Interviewer: The binder covers a patch of a hemerythrin-like domain-containing protein where helices and an N-terminal loop present nonpolar side chains among charged ones.

The target sequence is: MERKMMPVAPLMIEHRLIERMIKAISNELTHIETTGEINPGFVDMAVDFIRTYTDHCHHGKEEEILFRDLQDKPLSEDLRVTLNELIEEHRKGRQMVAELVAAKEEYIRGRRESVSRIVACMRYLVDFYPVHIEKEDQHFFLPCMRYFTQDEKDAMLQEEYDFDRNLVHDKYRTIVENVEGATAGKKA

The starting design, a 68-residue minibinder, is: QTIFEEIKEEAESFAEILKRYKKDYKLSDEEYDEIFDDFLDVEKGYAKDQGLSDDEIDEIMDKLRKLR

Predicted structure:
Amino acid sequence: MERKMMPVAPLMIEHRLIERMIKAISNELTHIETTGEINPGFVDMAVDFIRTYTDHCHHGKEEEILFRDLQDKPLSEDLRVTLNELIEEHRKGRQMVAELVAAKEEYIRGRRESVSRIVACMRYLVDFYPVHIEKEDQHFFLPCMRYFTQDEKDAMLQEEYDFDRNLVHDKYRTIVENVEGATAGKKA
Amino acid sequence: QTIFEEIKEEAESFAEILKRYKKDYKLSDEEYDEIFDDFLDVEKGYAKDQGLSDDEIDEIMDKLRKLR
């Protein structure tokens, strides 16, 4: 007998790795607050993880597959409010990572006032992600599954696999296109 | 299909997938248990919202815990 597929299970699993990185960021934040020193290499690794694993991969599947398919479902009012909150929370997370990158670049240029901006961005992310993840894990993902047929769930899980398979190709295609655009702009 | 049967079937599907991913992603027992506990809490809440009695909820939660 073939078992039903549950497309939110891979998303919940990904949350565990994200939480480990958030804990690492929290520990680094404590170190920065104690010493006043920024490790730009750590910030770069954290940004890469958040932008690639958390945002491109994880939030990408949520937005382009799960949230897309929920738009036309007759969600309860509570779930519809939560869906809208999660979409906005993803946007805010992206904005804060962009602020962190900008602050880190100023720090590298020797602008010491950027330390307080780096700390503020990292503290936001450390406070934000656990609450965001808890909302999804405990109040959103599983209740939303009751709005889908088994065929819809199976299709969503397959799309998640295909999304992950294509992610590295899409990322590096974009990098190449950006390089080509910079070359073309110099030539033009 | 009863609410009891619905919950049981969803739980069997979730547990099967989660066990496969535990192996594939090398989740610790603690990471696995955290996800499973969230699932149990959600299913308990759903059962209450659907009007199951305390005895019915206790019975189904006992069955779900065995899927861990």

How should we read the results?

Designer: Every structure and binding effect here is inferred by computation, not observed. Each mutant is made from the running best and compared with it.

Interviewer: What comes of R20->W in helix 1, with F39->M, V42->R and Y46->W in helix 2?

Designer: The mutant ranks worse and is dropped. Binder F39, V42 and Y46 originally cover target Q138, L142, P143 and R146. Arginine may suit that partly nonpolar patch poorly, but there is no reliable pose to check.

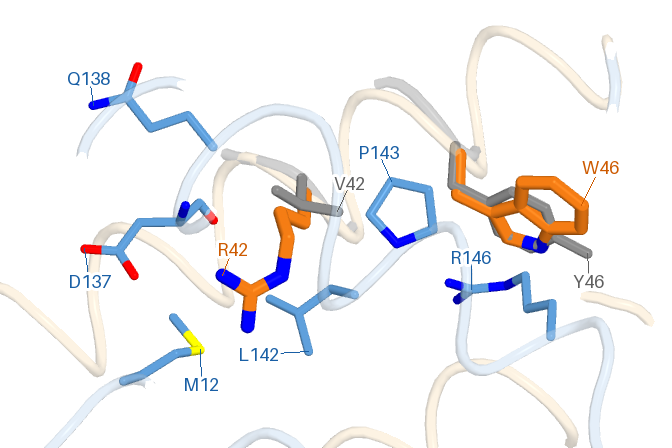
V42->R and Y46->W on the earlier pose near target L142, P143 and R146, with old side chains gray, new ones orange and target residues blue. Dashes in these pictures mark polar contacts in a single prediction; the text follows the consensus of the predictions, so the two can differ.

Interviewer: And E10->R, S13->L, E31->V and E34->Q?

Designer: They are predicted to diminish binding greatly. Binder E10 and E34 start out paired with target K153 and R16, while S13 hydrogen-bonds to the target loop's backbone. Losing these polar partnerships could explain it, though the mutant's placement is uncertain.

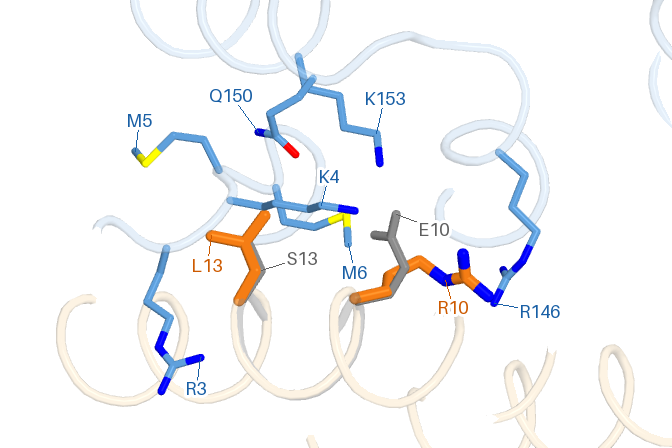
S13->L and E10->R on the earlier pose, near target K4, M5 and K153.

Interviewer: What about Y21->K, E31->Q, D38->T and F39->L?

Designer: This mutant ranks far worse. It removes the rings resting on target P10, I13 and L142, which may cost nonpolar coverage. No dependable pose emerges, and no single edit can be blamed.

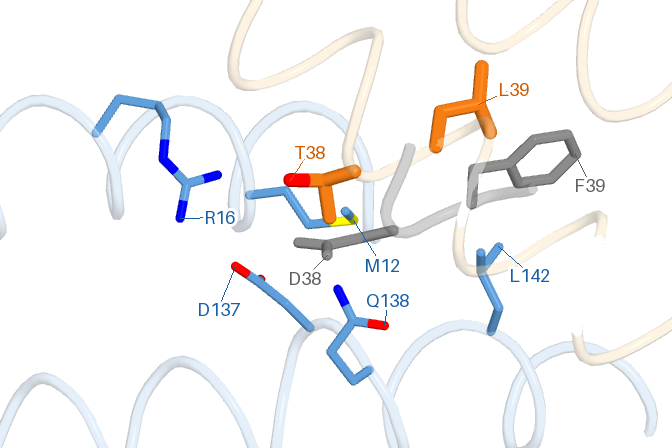
D38->T and F39->L near target D137, Q138 and L142.

Interviewer: What does E34->R do in helix 2?

Designer: It is computed to be neutral, so the starting design stays. Glutamate pairs with target R16 but sits near target E19; arginine pairs with E19 but sits near R16. Each has an attraction and a repulsion, which plausibly balance.

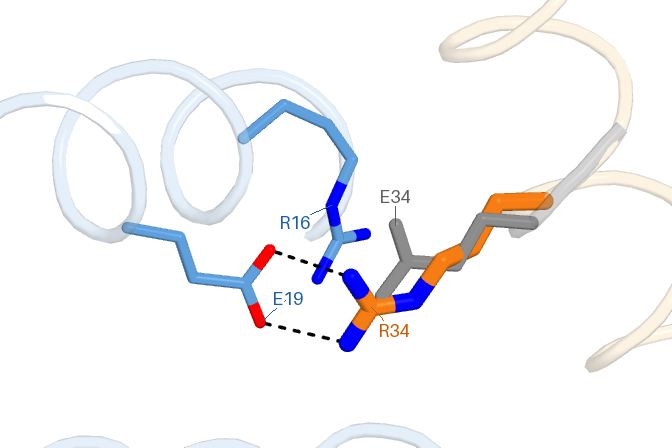
E34->R beside target R16 and E19.

Interviewer: And L27->Y, in the loop between those helices?

Designer: It is predicted to boost binding greatly, giving a new running best. Tyrosine only grazes target I13, which leucine lay against, so direct contact doesn't explain the gain. The binder shifts, its S13 gaining a hydrogen bond to the backbone of target M6 while salt bridges to target K4 and K153 disappear. The benefit may come from that repositioning.

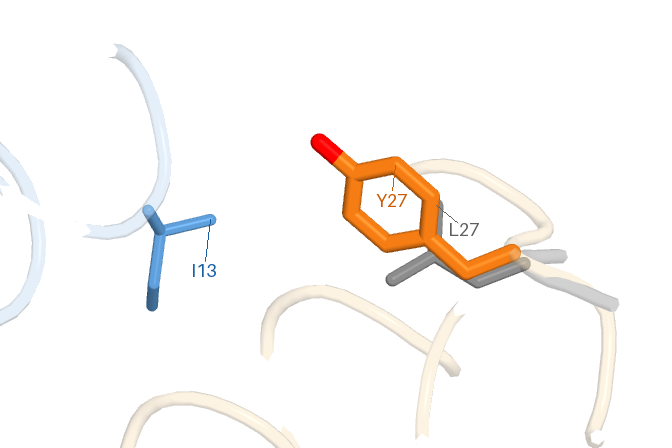
L27->Y near target I13, with the old binder laid onto the new pose.

Interviewer: How do E10->K, R20->Y, F39->W and E43->K fare?

Designer: They are computed to be strongly unfavorable, leaving no trustworthy pose. In the running best, F39 nestles against target M6 and M12, and binder R20 hydrogen-bonds to target Y161. Tryptophan may crowd the methionines, and the lysines may be repelled by nearby basic target residues.

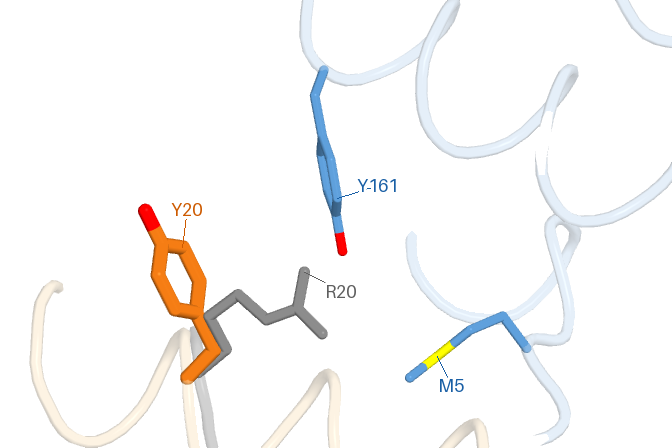
R20->Y on the earlier pose, near target M5 and Y161.

Interviewer: What about E16->A, I17->V, Y46->F and Q50->N?

Designer: The mutant ranks better, and all four edits carry forward. Binder A16 trades a salt bridge with target R3 for contact with M5. V17 keeps target A9 and P10, leaving M5 and L157 for I13. F46 lies along target L142, P143 and R146, while N50 preserves a hydrogen bond to R146. A better nonpolar fit may be the shared benefit.

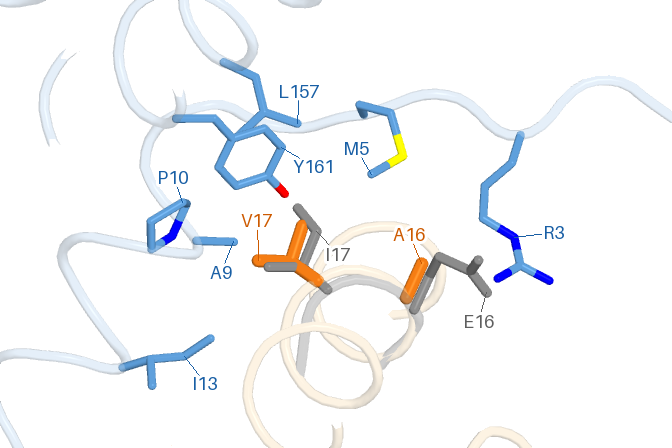
I17->V and E16->A near target R3, M5, A9, P10 and I13.

Interviewer: And E43->F in helix 2?

Designer: It ranks far worse. Glutamate hardly reaches target L142, whereas phenylalanine presses against both L142 and M6. Elsewhere, however, binder V17 and R20 lose target I13 and Y161. Despite adding contacts, the ring may disturb how helix 1 sits.

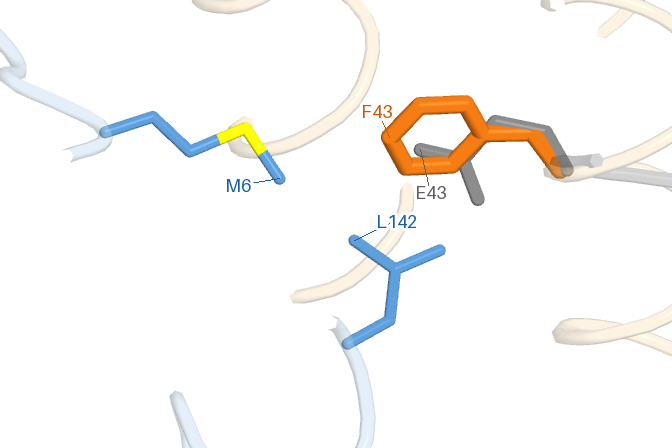
E43->F beside target M6 and L142.

Interviewer: What happens next door with V42->I?

Designer: Predicted binding is about unchanged, and the edit isn't kept. Both branched side chains touch target M12 and D137, so the extra carbon apparently adds little.

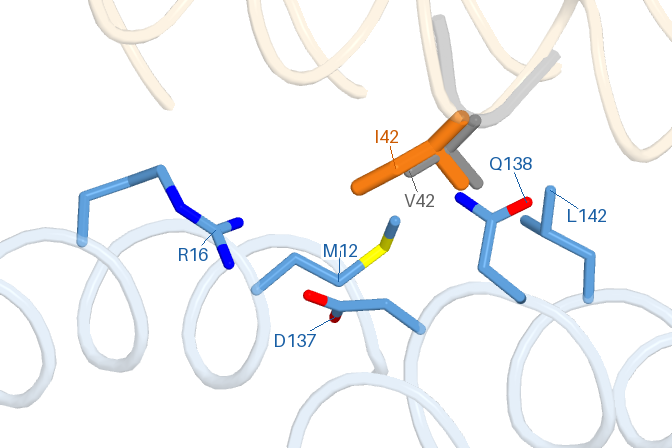
V42->I near target M12 and D137.

Interviewer: And S13->G, A16->P, V42->I and G45->N together?

Designer: That combination is computed to be favorable and becomes the running best. Binder G13 makes a backbone-to-backbone hydrogen bond with target M6, perhaps because glycine allows a close approach. P16 reaches target R3 as well as M5. I42 adds contact with target Q138, and N45 hydrogen-bonds to it. Since V42->I alone is neutral, the gain probably needs some of the other edits.

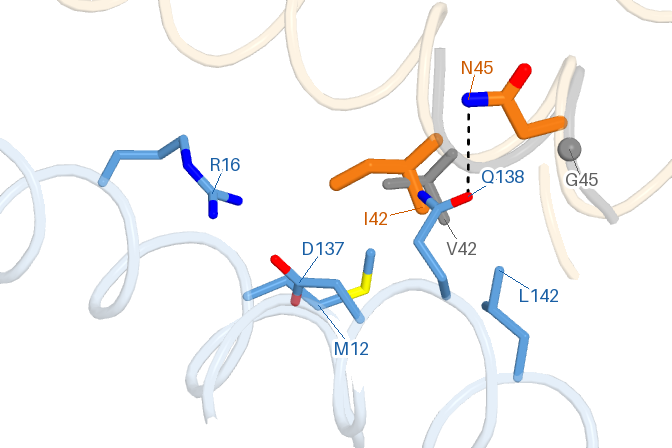
V42->I and G45->N near target M12, D137 and Q138.

Interviewer: What follows from E9->I, E12->W, R20->N and I42->Y?

Designer: They are predicted to diminish binding sharply. The salt bridge to target K4 and binder R20's contact with target Y161 both go. In a shifted pose, Y42 sits by target L142, P143 and R146, suggesting that it doesn't fit isoleucine's place beside M12.

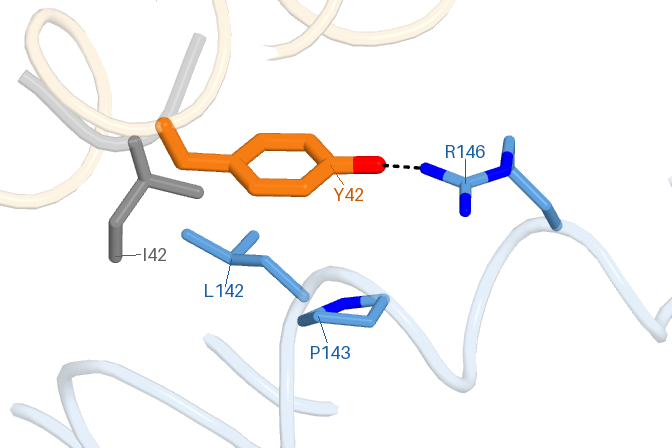
I42->Y near target L142, P143 and R146, with the old binder laid onto the new pose.

Interviewer: How about P16->R, Y21->W, F39->V and I42->K?

Designer: This mutant ranks far worse. Binder K42 gains a salt bridge to target D137 but approaches the positive target R16, and W21 lacks tyrosine's hydrogen bond to target E14. Binder positions 16 and 39 lose their hold on the target's methionines, and G13's backbone bond goes. Those losses probably outweigh the new pairing.

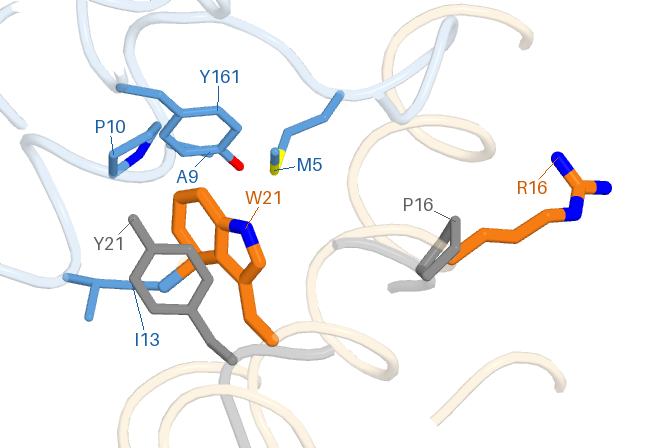
Y21->W and P16->R near target M5, P10 and I13, with the old binder laid onto the new pose.

Interviewer: What if the loop reverts, with Y27->L?

Designer: The reversal is computed to be strongly unfavorable, so tyrosine stays. Y27 now rests on target I13, while leucine makes no lasting contact. Distant binder E10 also loses target M145 and K153, again suggesting that this loop position influences how the whole binder sits.

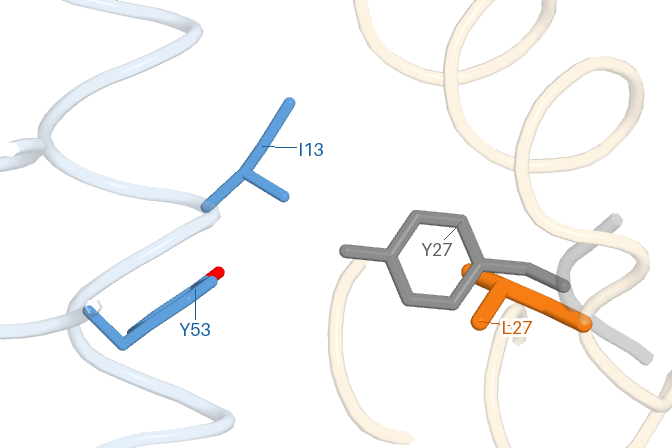
Y27->L near target I13 and Y53.

Interviewer: And P16->F, R20->M, I35->L and I42->N?

Designer: Together they are predicted to diminish binding greatly. The pose moves and every edited site loosens. Binder F16 and L35 merely brush target R3 and R16, respectively, M20 leaves target Y161, and N42 loses target M12. Polar asparagine seems a poor partner for methionine, though its effect isn't isolated.

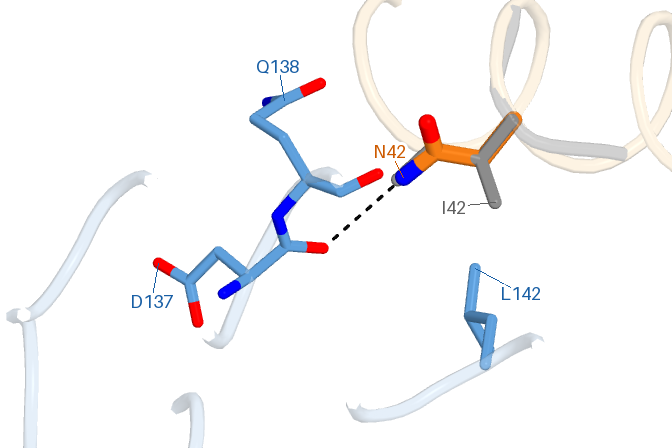
I42->N near target D137, Q138 and L142, with the old binder laid onto the new pose.

Interviewer: What do Y25->E, F39->M, E43->F and F46->I give?

Designer: A mutant that ranks worse. Binder M39 keeps target M12 but loses M6, and I46 exchanges target P143 for Q138. F43 covers target M6, M12 and L142, yet apparently cannot make up for the rings removed.

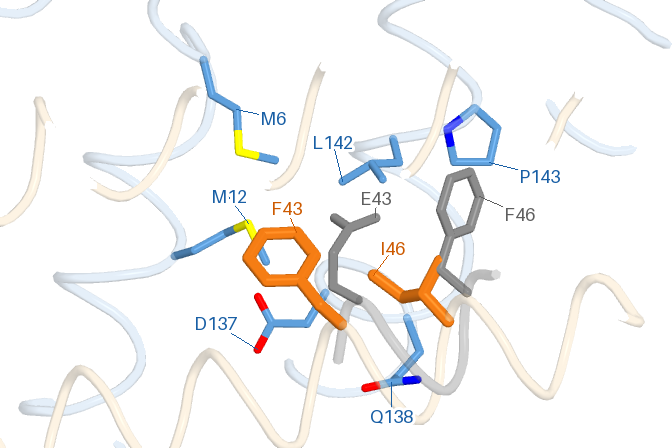
F46->I and E43->F near target M6, M12, Q138 and L142.

Interviewer: And A11->Q, E12->D, L18->M and R20->E, all in helix 1?

Designer: They are computed to be highly unfavorable. Binder M18 still meets target I13, and E20 hydrogen-bonds to target Y161 where arginine lay against it, so local contacts explain little. The cost may be indirect, as binder F14 loses target I13 and E10 loses target M145 and K153.

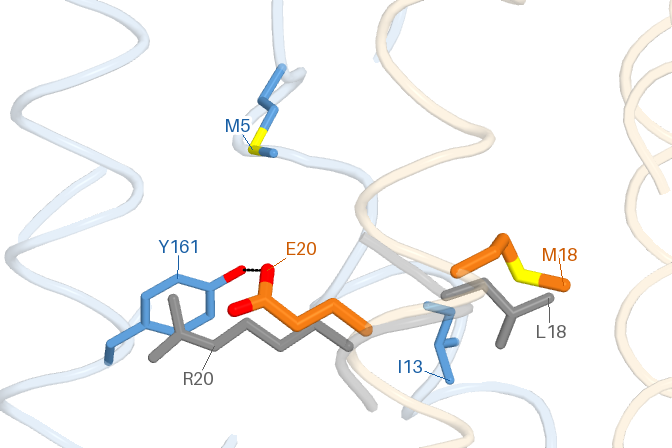
R20->E and L18->M near target I13 and Y161.

Interviewer: What about E10->M, in the same helix?

Designer: It ranks about the same and isn't adopted. Methionine keeps target M145, swaps M6 for L142 and gives up the salt bridge to K153. Nonpolar contact may compensate for the lost charge pair.

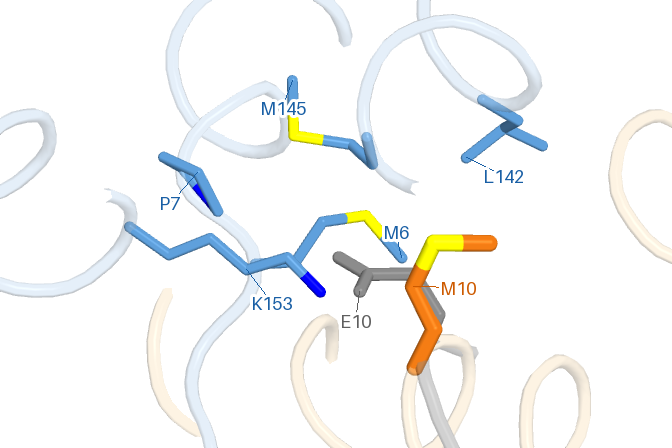
E10->M near target M6, L142, M145 and K153.

Interviewer: Which design is best overall?

Designer: The one carrying S13->G, E16->P, I17->V, L27->Y, V42->I, G45->N, Y46->F and Q50->N. It ranks far better than the start, and its interface is predicted with confidence.

Its sequence is: QTIFEEIKEEAEGFAPVLKRYKKDYKYSDEEYDEIFDDFLDIEKNFAKDNGLSDDEIDEIMDKLRKLR

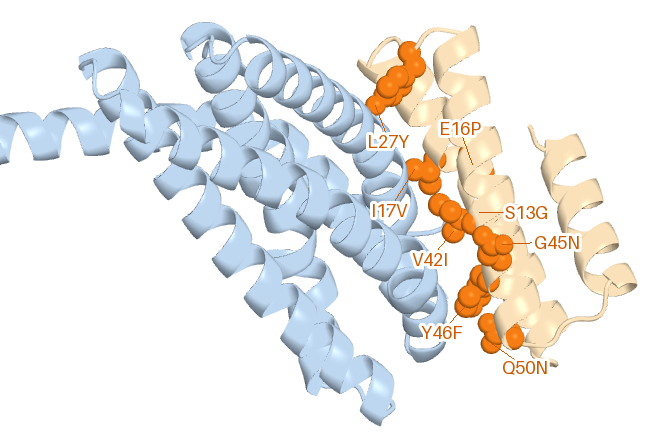
The final complex, with the target pale blue, the binder pale orange and side chains that differ from the start as orange spheres.

Interviewer: So what does this target want from a binder?

Designer: The predictions favor a nonpolar core, with binder F14, V17, L18, Y21, I35 and F39 covering target M6, A9, P10, M12 and I13. Tyrosine over leucine at loop position 27 is the clearest preference. Valine or isoleucine suits binder position 42, beside target M12. Binder G13 and P16 along the target loop, N45 at target Q138, and F46 on target L142 and P143 have support only in combinations.

Around that core, binder E6, E9 and E10 pair with target R146, K4 and K153, although position 10 accepts methionine and position 34 takes either charge. The predictions argue against phenylalanine at binder position 43. Less conclusively, because those edits come in groups, they favor keeping binder R20 and F39 and avoiding charged, polar or aromatic side chains at position 42.